# Fitting a minibinder to a flagellar operon protein

The starting design is a 65-residue minibinder that rests its second and third helices against the target, flagellar operon protein TIGR03826 from Alicyclobacillus.

Target sequence, possibly one domain of the protein: MAIANCRRCGKLYNRVGRDICPDCMKQEDEHLTAIRAYLRQHPLANIYEVSNGTGVPYDEIVQFLRDGRLLLRNNPNMVYPCDRCGTPTQSGRLCANCAKEMARELRPGQRPDGRDRNPGFYSKP

Starting design: NRFEGFSPAGRRLLRRALRVLQRARRRRISKTRAYRLLWRLMRQAKTQEEFRAIQNMLLEVAEIQ

This is the structural model for those sequences.
Amino acid sequence: MAIANCRRCGKLYNRVGRDICPDCMKQEDEHLTAIRAYLRQHPLANIYEVSNGTGVPYDEIVQFLRDGRLLLRNNPNMVYPCDRCGTPTQSGRLCANCAKEMARELRPGQRPDGRDRNPGFYSKP
Amino acid sequence: NRFEGFSPAGRRLLRRALRVLQRARRRRISKTRAYRLLWRLMRQAKTQEEFRAIQNMLLEVAEIQ
Repeated sequence: MAIANCRRCGKLYNRVGRDICPDCMKQEDEHLTAIRAYLRQHPLANIYEVSNGTGVPYDEIVQFLRDGRLLLRNNPNMVYPCDRCGTPTQSGRLCANCAKEMARELRPGQRPDGRDRNPGFYSKP
Repeated sequence: NRFEGFSPAGRRLLRRALRVLQRARRRRISKTRAYRLLWRLMRQAKTQEEFRAIQNMLLEVAEIQ
């Protein structure tokens, strides 16, 4: 049994999986349902329009997009800033270019074939 | 007039946003700087048409080579 404080409301609850309590999980599901219904009626809405039309806070809609919990279908206007460069982005924390750069930093394989050893010397491509 | 049909306050907001876009096109500011300025201006919009106009300018910045 793992008693924890809900990250959203602070209430004590028995944590089984998520870091928010069941009541906050229900609220998220209700917000997602409202957002999807709004987008069905307004297929080209941007995030500010969805927020104003549903009452769901802008930052929550962005977080749903970042987490992949809200998926878009042919809507180029649901954009938010890349965390690194501000480029309009529709999923994750980073735009495609910054995500590619981060993937190289975590898995340095700019030379995919290779002579990549892990020595104490700098290697040159 | 590109901004015909907007309130006087809306036209002022959109002229500021257009200036940011034009400075980015002329390379007087970086795309990153232009994005930051346009996102800030979009939060000041009072109507959905103002939001949309500024968002279109954000997408135009993204197209700068």

Binder helix 2 lays T32, Y35 and W39 across the target's strands and loop between V79 and P88. Helix 3 runs from Q48, F51 and R52, near target Y48 and E49, to L59 on target P88. The structures and outcomes here are all predictions, with no measurements behind them.

Each mutant carries one swap in the binder and is compared with the working design, the best so far.

## Helix 2 and the target's strands

What does W39M do?

Prediction: It comes out behind. The tryptophan lies against target V79, Y80, P81 and P88 and hydrogen-bonds to the G86 backbone. The mutant has no reliable pose, but flexible methionine probably cannot replace that broad ring.

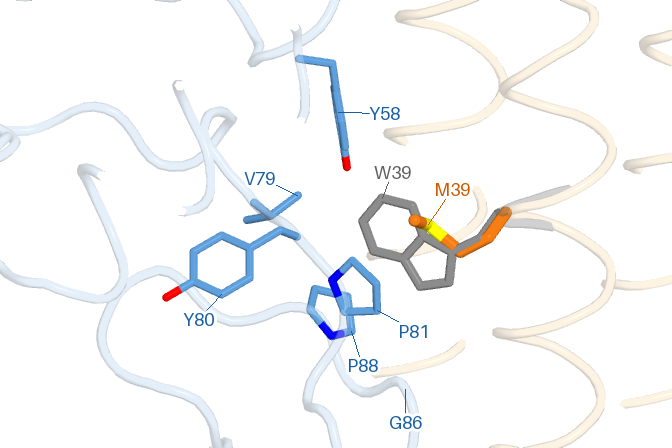
W39M overlaid on the earlier pose, with the old side chain gray, the new one orange, and target residues including V79, Y80, P81 and P88 blue. Each close-up shows one of several predicted models, with close polar atoms joined by dashes; the discussion ignores those that don't recur across predictions.

How does the branched side chain of W39V fare?

Prediction: This mutant also falls behind, and its placement is uncertain. Valine is likely too short to span the surface tryptophan covers.

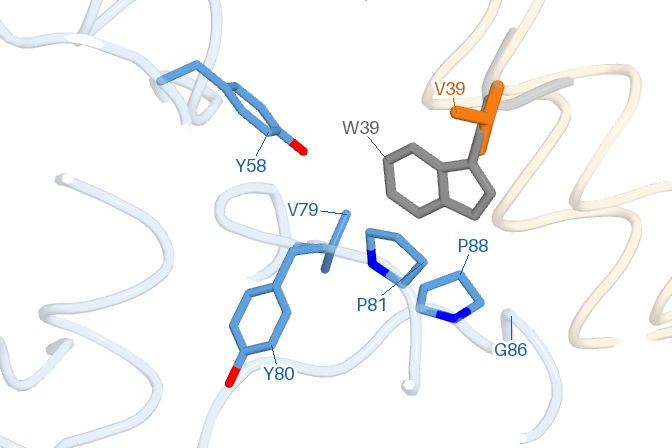
W39V overlaid on the earlier pose, beside target V79, Y80, P81 and P88.

What happens when Y35F removes a hydroxyl?

Prediction: The two designs come out about level, so Y35 stays. Either ring rests on target G86, T87 and P88, suggesting that the hydroxyl adds little.

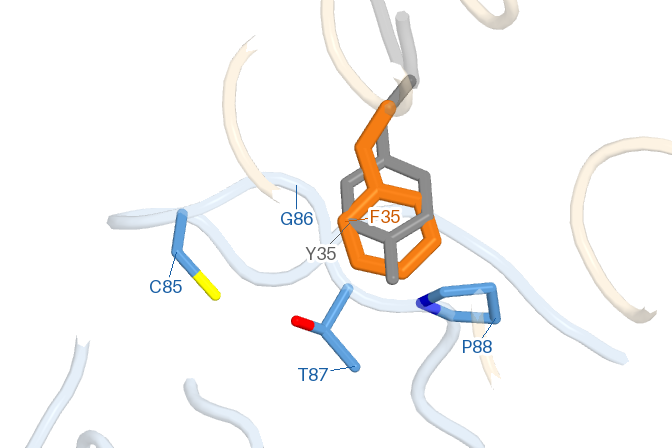
Y35F beside target G86, T87 and P88.

And T32V, which trades a hydroxyl for a methyl?

Prediction: It roughly ties and is not kept. Threonine touches target C85, but the mutant's pose is too uncertain to say whether valine does.

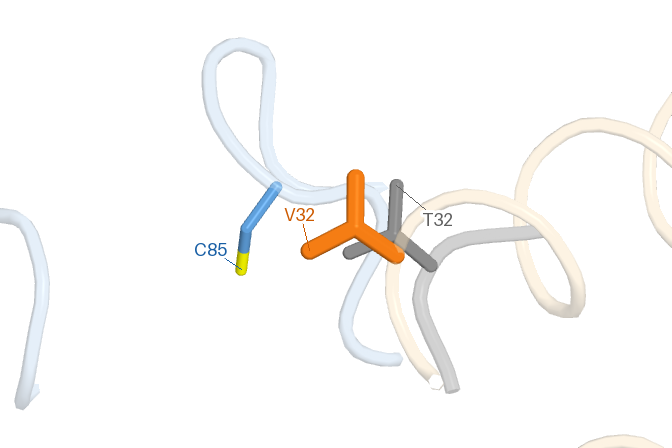
T32V beside target C85.

## Helix 3 around target E49

What is the effect of R52L?

Prediction: The swap puts the design behind. Arginine forms a salt bridge with target E49 and a hydrogen bond to the target's L44 backbone. Leucine's side chain can make neither, a plausible cause, though no dependable pose emerges.

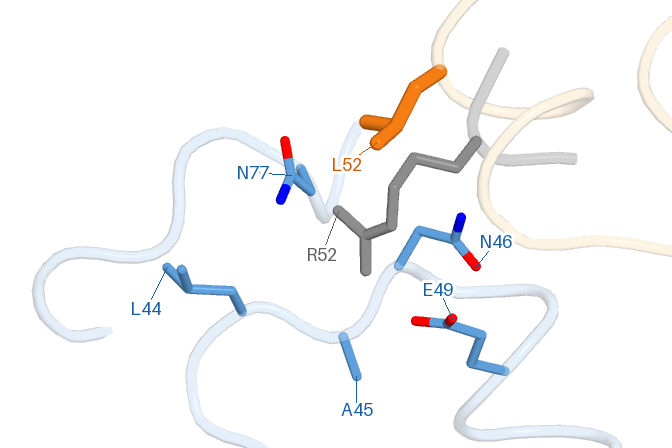
R52L near target L44, N46 and E49.

How does a positive charge from Q48K work out?

Prediction: Lysine comes out behind. The original glutamine rests against target E49, so an opposite charge might seem suitable, yet the mutant cannot be placed reliably. The longer side chain may lack room.

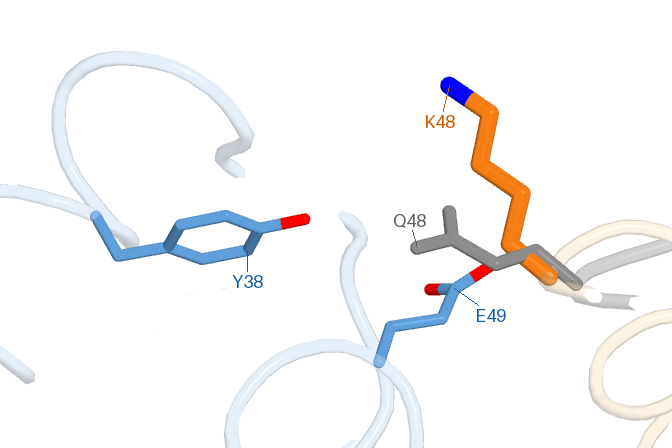
Q48K near target Y38 and E49.

What about a ring there, with Q48F?

Prediction: This one trails the working design too. No trustworthy arrangement replaces glutamine's contact with target E49. With both lysine and phenylalanine behind, size is a possible common cause.

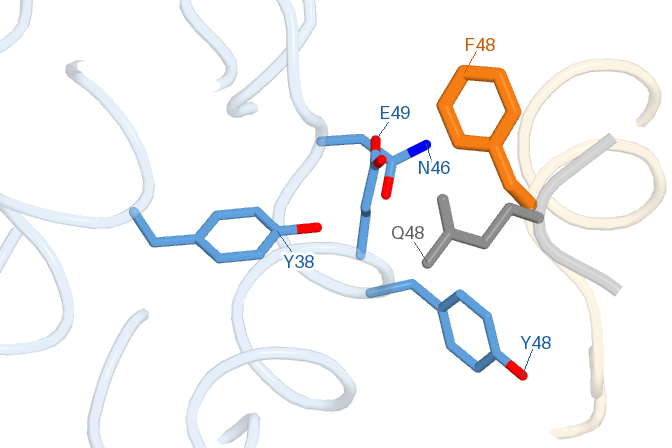
Q48F near target N46, Y48 and E49.

Where does R52F land?

Prediction: It lands behind, with its pose in doubt. Like leucine, phenylalanine cannot reproduce arginine's bonds to target E49 and L44, which suggests that this spot favors polar chemistry.

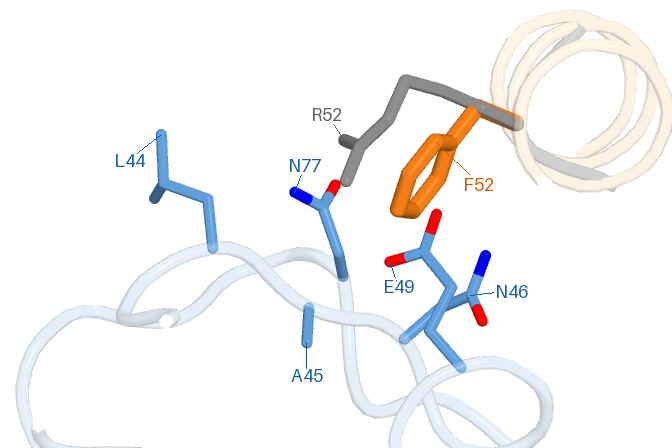
R52F overlaid on the earlier pose, near target L44, N46 and E49.

## Around target P88

What comes of L58F?

Prediction: The mutant comes out behind. Leucine only grazes target P88, and without a settled pose for phenylalanine, the contacts do not explain the result.

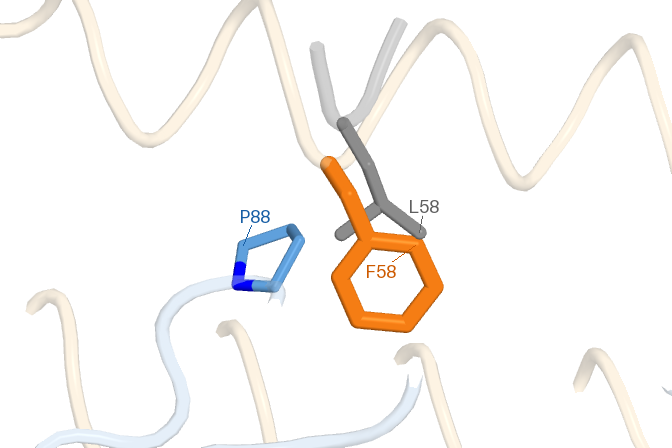
L58F beside target P88.

How does W39I compare?

Prediction: Isoleucine finishes behind tryptophan, with no clear placement. Hydrophobicity alone seems insufficient on the target's V79, Y80, P81 and P88 patch, where a wide, flat ring covers more.

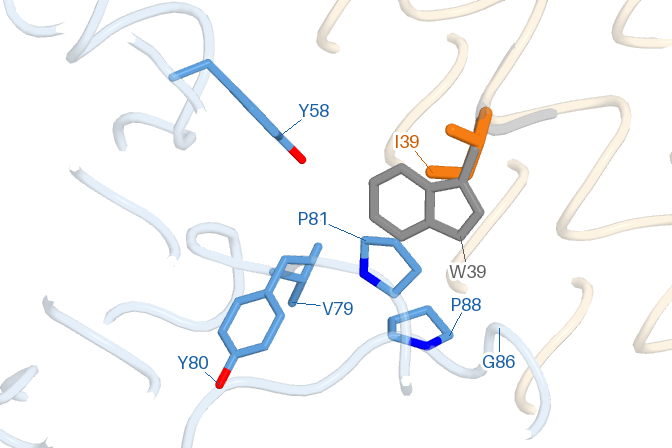
W39I overlaid on the earlier pose, beside target V79, Y80, P81 and P88.

## The start of helix 3

What does Q48S change?

Prediction: Serine comes out ahead and joins the working design. Glutamine touches target E49, whereas serine touches both Y48 and E49, and the backbone of binder K46 gains a hydrogen bond to target Y48. A small side chain may let this end of the helix approach more closely, consistent with the lysine and phenylalanine results.

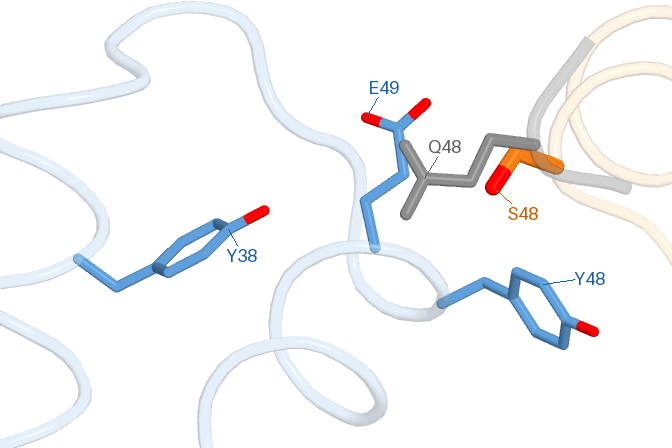
Q48S near target Y38, Y48 and E49.

## Both helices along target V79 to P88

With S48 in place, how does Y35W do?

Prediction: It falls far behind. Tyrosine lies along target G86, T87 and P88, while the mutant has no reliable pose. The double ring may be too large for a site that accepts either single ring.

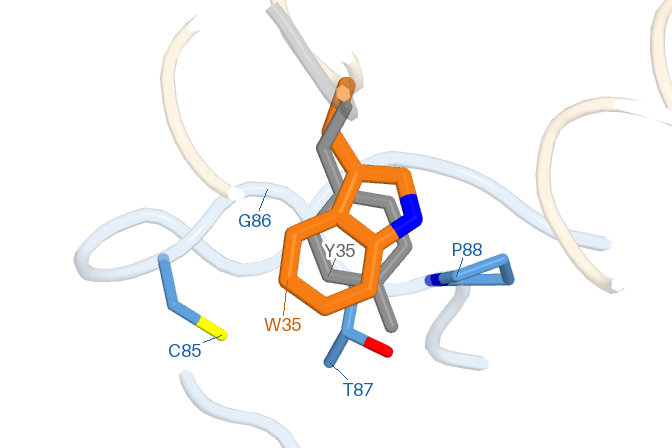
Y35W beside target G86, T87 and P88.

What does Y35F do now that the binder carries S48?

Prediction: Again the result is about even, and Y35 remains. The ring keeps its contacts with target G86, T87 and P88. Binder S48 loses touch with target Y48, and binder Q55 loses its hydrogen bond to the target's N77 backbone, at no evident cost.

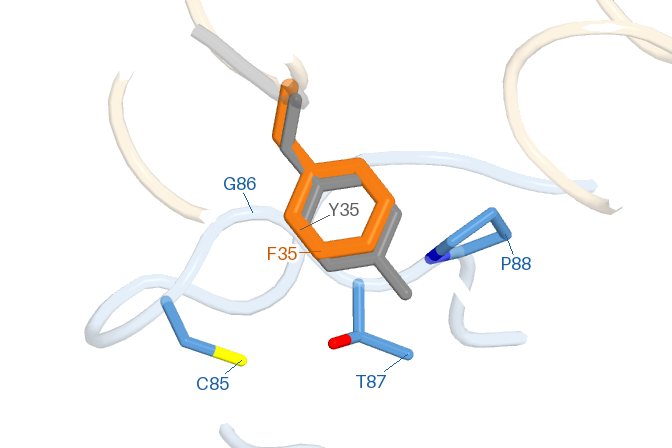
Y35F beside target C85, G86, T87 and P88.

What follows from L58Y?

Prediction: This mutant comes out far ahead and becomes the working design. Where leucine only brushes target P88, tyrosine presses on V79 and P88 and hydrogen-bonds to the G86 backbone.

Helix 2 changes its contacts too. Binder W39 gives up target V79, P88 and its own bond to G86, and picks up V62. Binder T32 and R36 gain hydrogen bonds to the target backbone at C85 and D83, respectively. The contrast with L58F points to the hydroxyl, although that mutant lacks S48, so the comparison is imperfect.

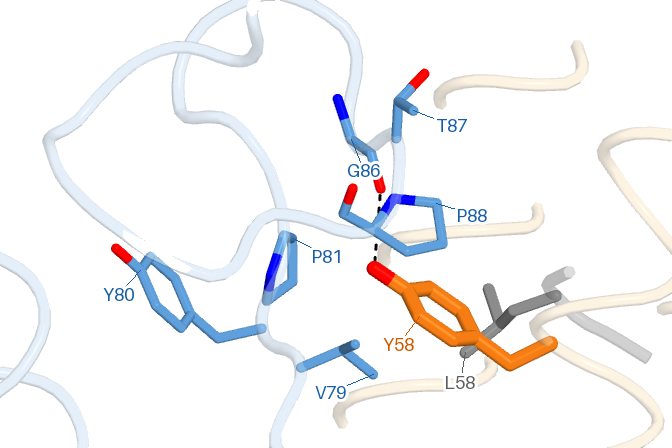
L58Y among target V79, G86 and P88.

Does L59I, next door, make a difference?

Prediction: It comes out about level, so L59 stays. Isoleucine makes only glancing contact with target P88, where leucine sits more fully. A new hydrogen bond from binder Y35 to target T87 may offset that.

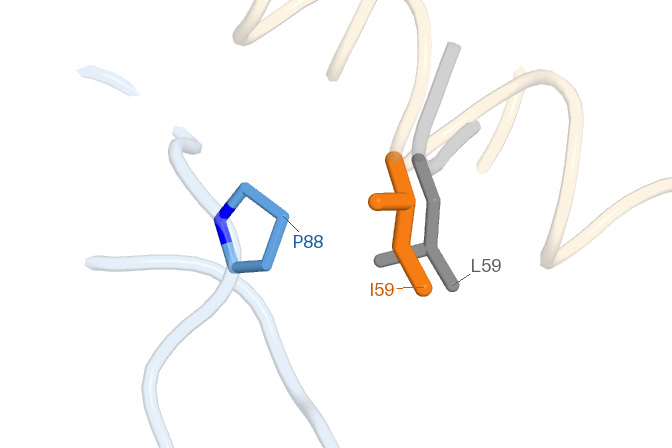
L59I beside target P88.

With Y58 present, what does W39L do?

Prediction: Leucine ends up behind and is dropped. Tryptophan now covers target V62, Y80 and P81, of which leucine keeps only P81, and the binder shifts. The hydrogen bonds from binder T32 and R36 to target C85 and D83 disappear, as does the salt bridge from binder R43 to target D59.

In exchange, binder R52 bonds to the target's L44 backbone, and binder L59 and A62 reach target V79 and P88, respectively. These gains apparently fall short, suggesting that the large ring helps position helix 2.

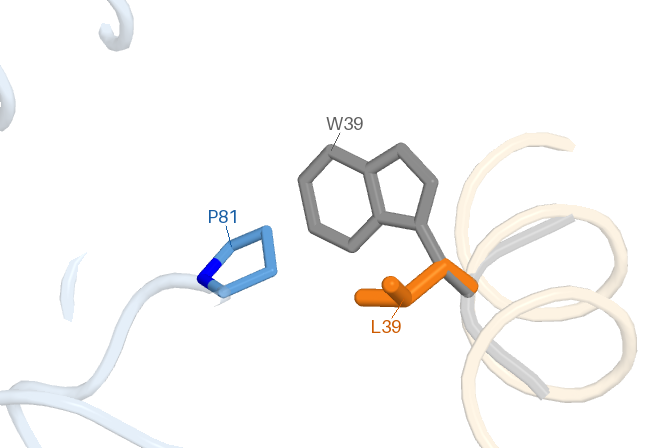
W39L beside target P81, with the old binder overlaid on the new pose.

How does L59F turn out?

Prediction: Phenylalanine comes out ahead and is kept. It retains leucine's contact with target P88 and adds V79, so the ring probably buries more of this hydrophobic patch.

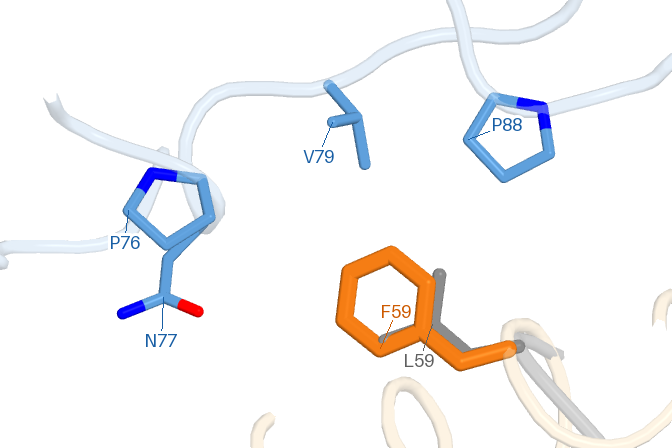
L59F near target N77, V79 and P88.

## The whole interface

The best design combines Q48S+L58Y+L59F. It comes out far ahead of the start in the prediction, and its interface is modelled with confidence.

Final design: NRFEGFSPAGRRLLRRALRVLQRARRRRISKTRAYRLLWRLMRQAKTSEEFRAIQNMYFEVAEIQ

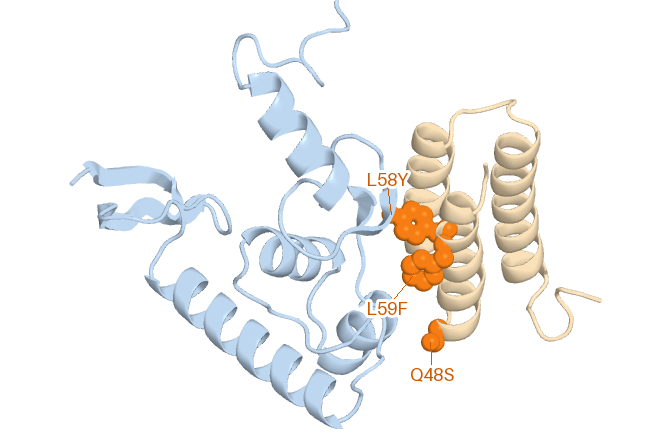
The final complex, with the target pale blue, the binder pale orange, and the side chains changed by Q48S+L58Y+L59F as orange spheres.

The predictions favor aromatic side chains over the target's strands. Binder W39 covers target V62, Y80 and P81, while a single ring at binder 35, tyrosine or phenylalanine, lies along target G86 to P88. Binder Y58 and F59 share target V79 and P88, with the tyrosine also bonding to the G86 backbone.

Around this core they favor polar residues: a small serine at binder 48, and arginine at 52 to pair with target E49. Binder R36, R43, F51 and Q55 also make modelled contacts, but no swap tests them.

The changes to avoid, by these predictions, are smaller nonaromatic side chains at binder 39, tryptophan at 35, long or bulky residues at 48, hydrophobic replacements at 52 and, tentatively, a ring without the hydroxyl at 58.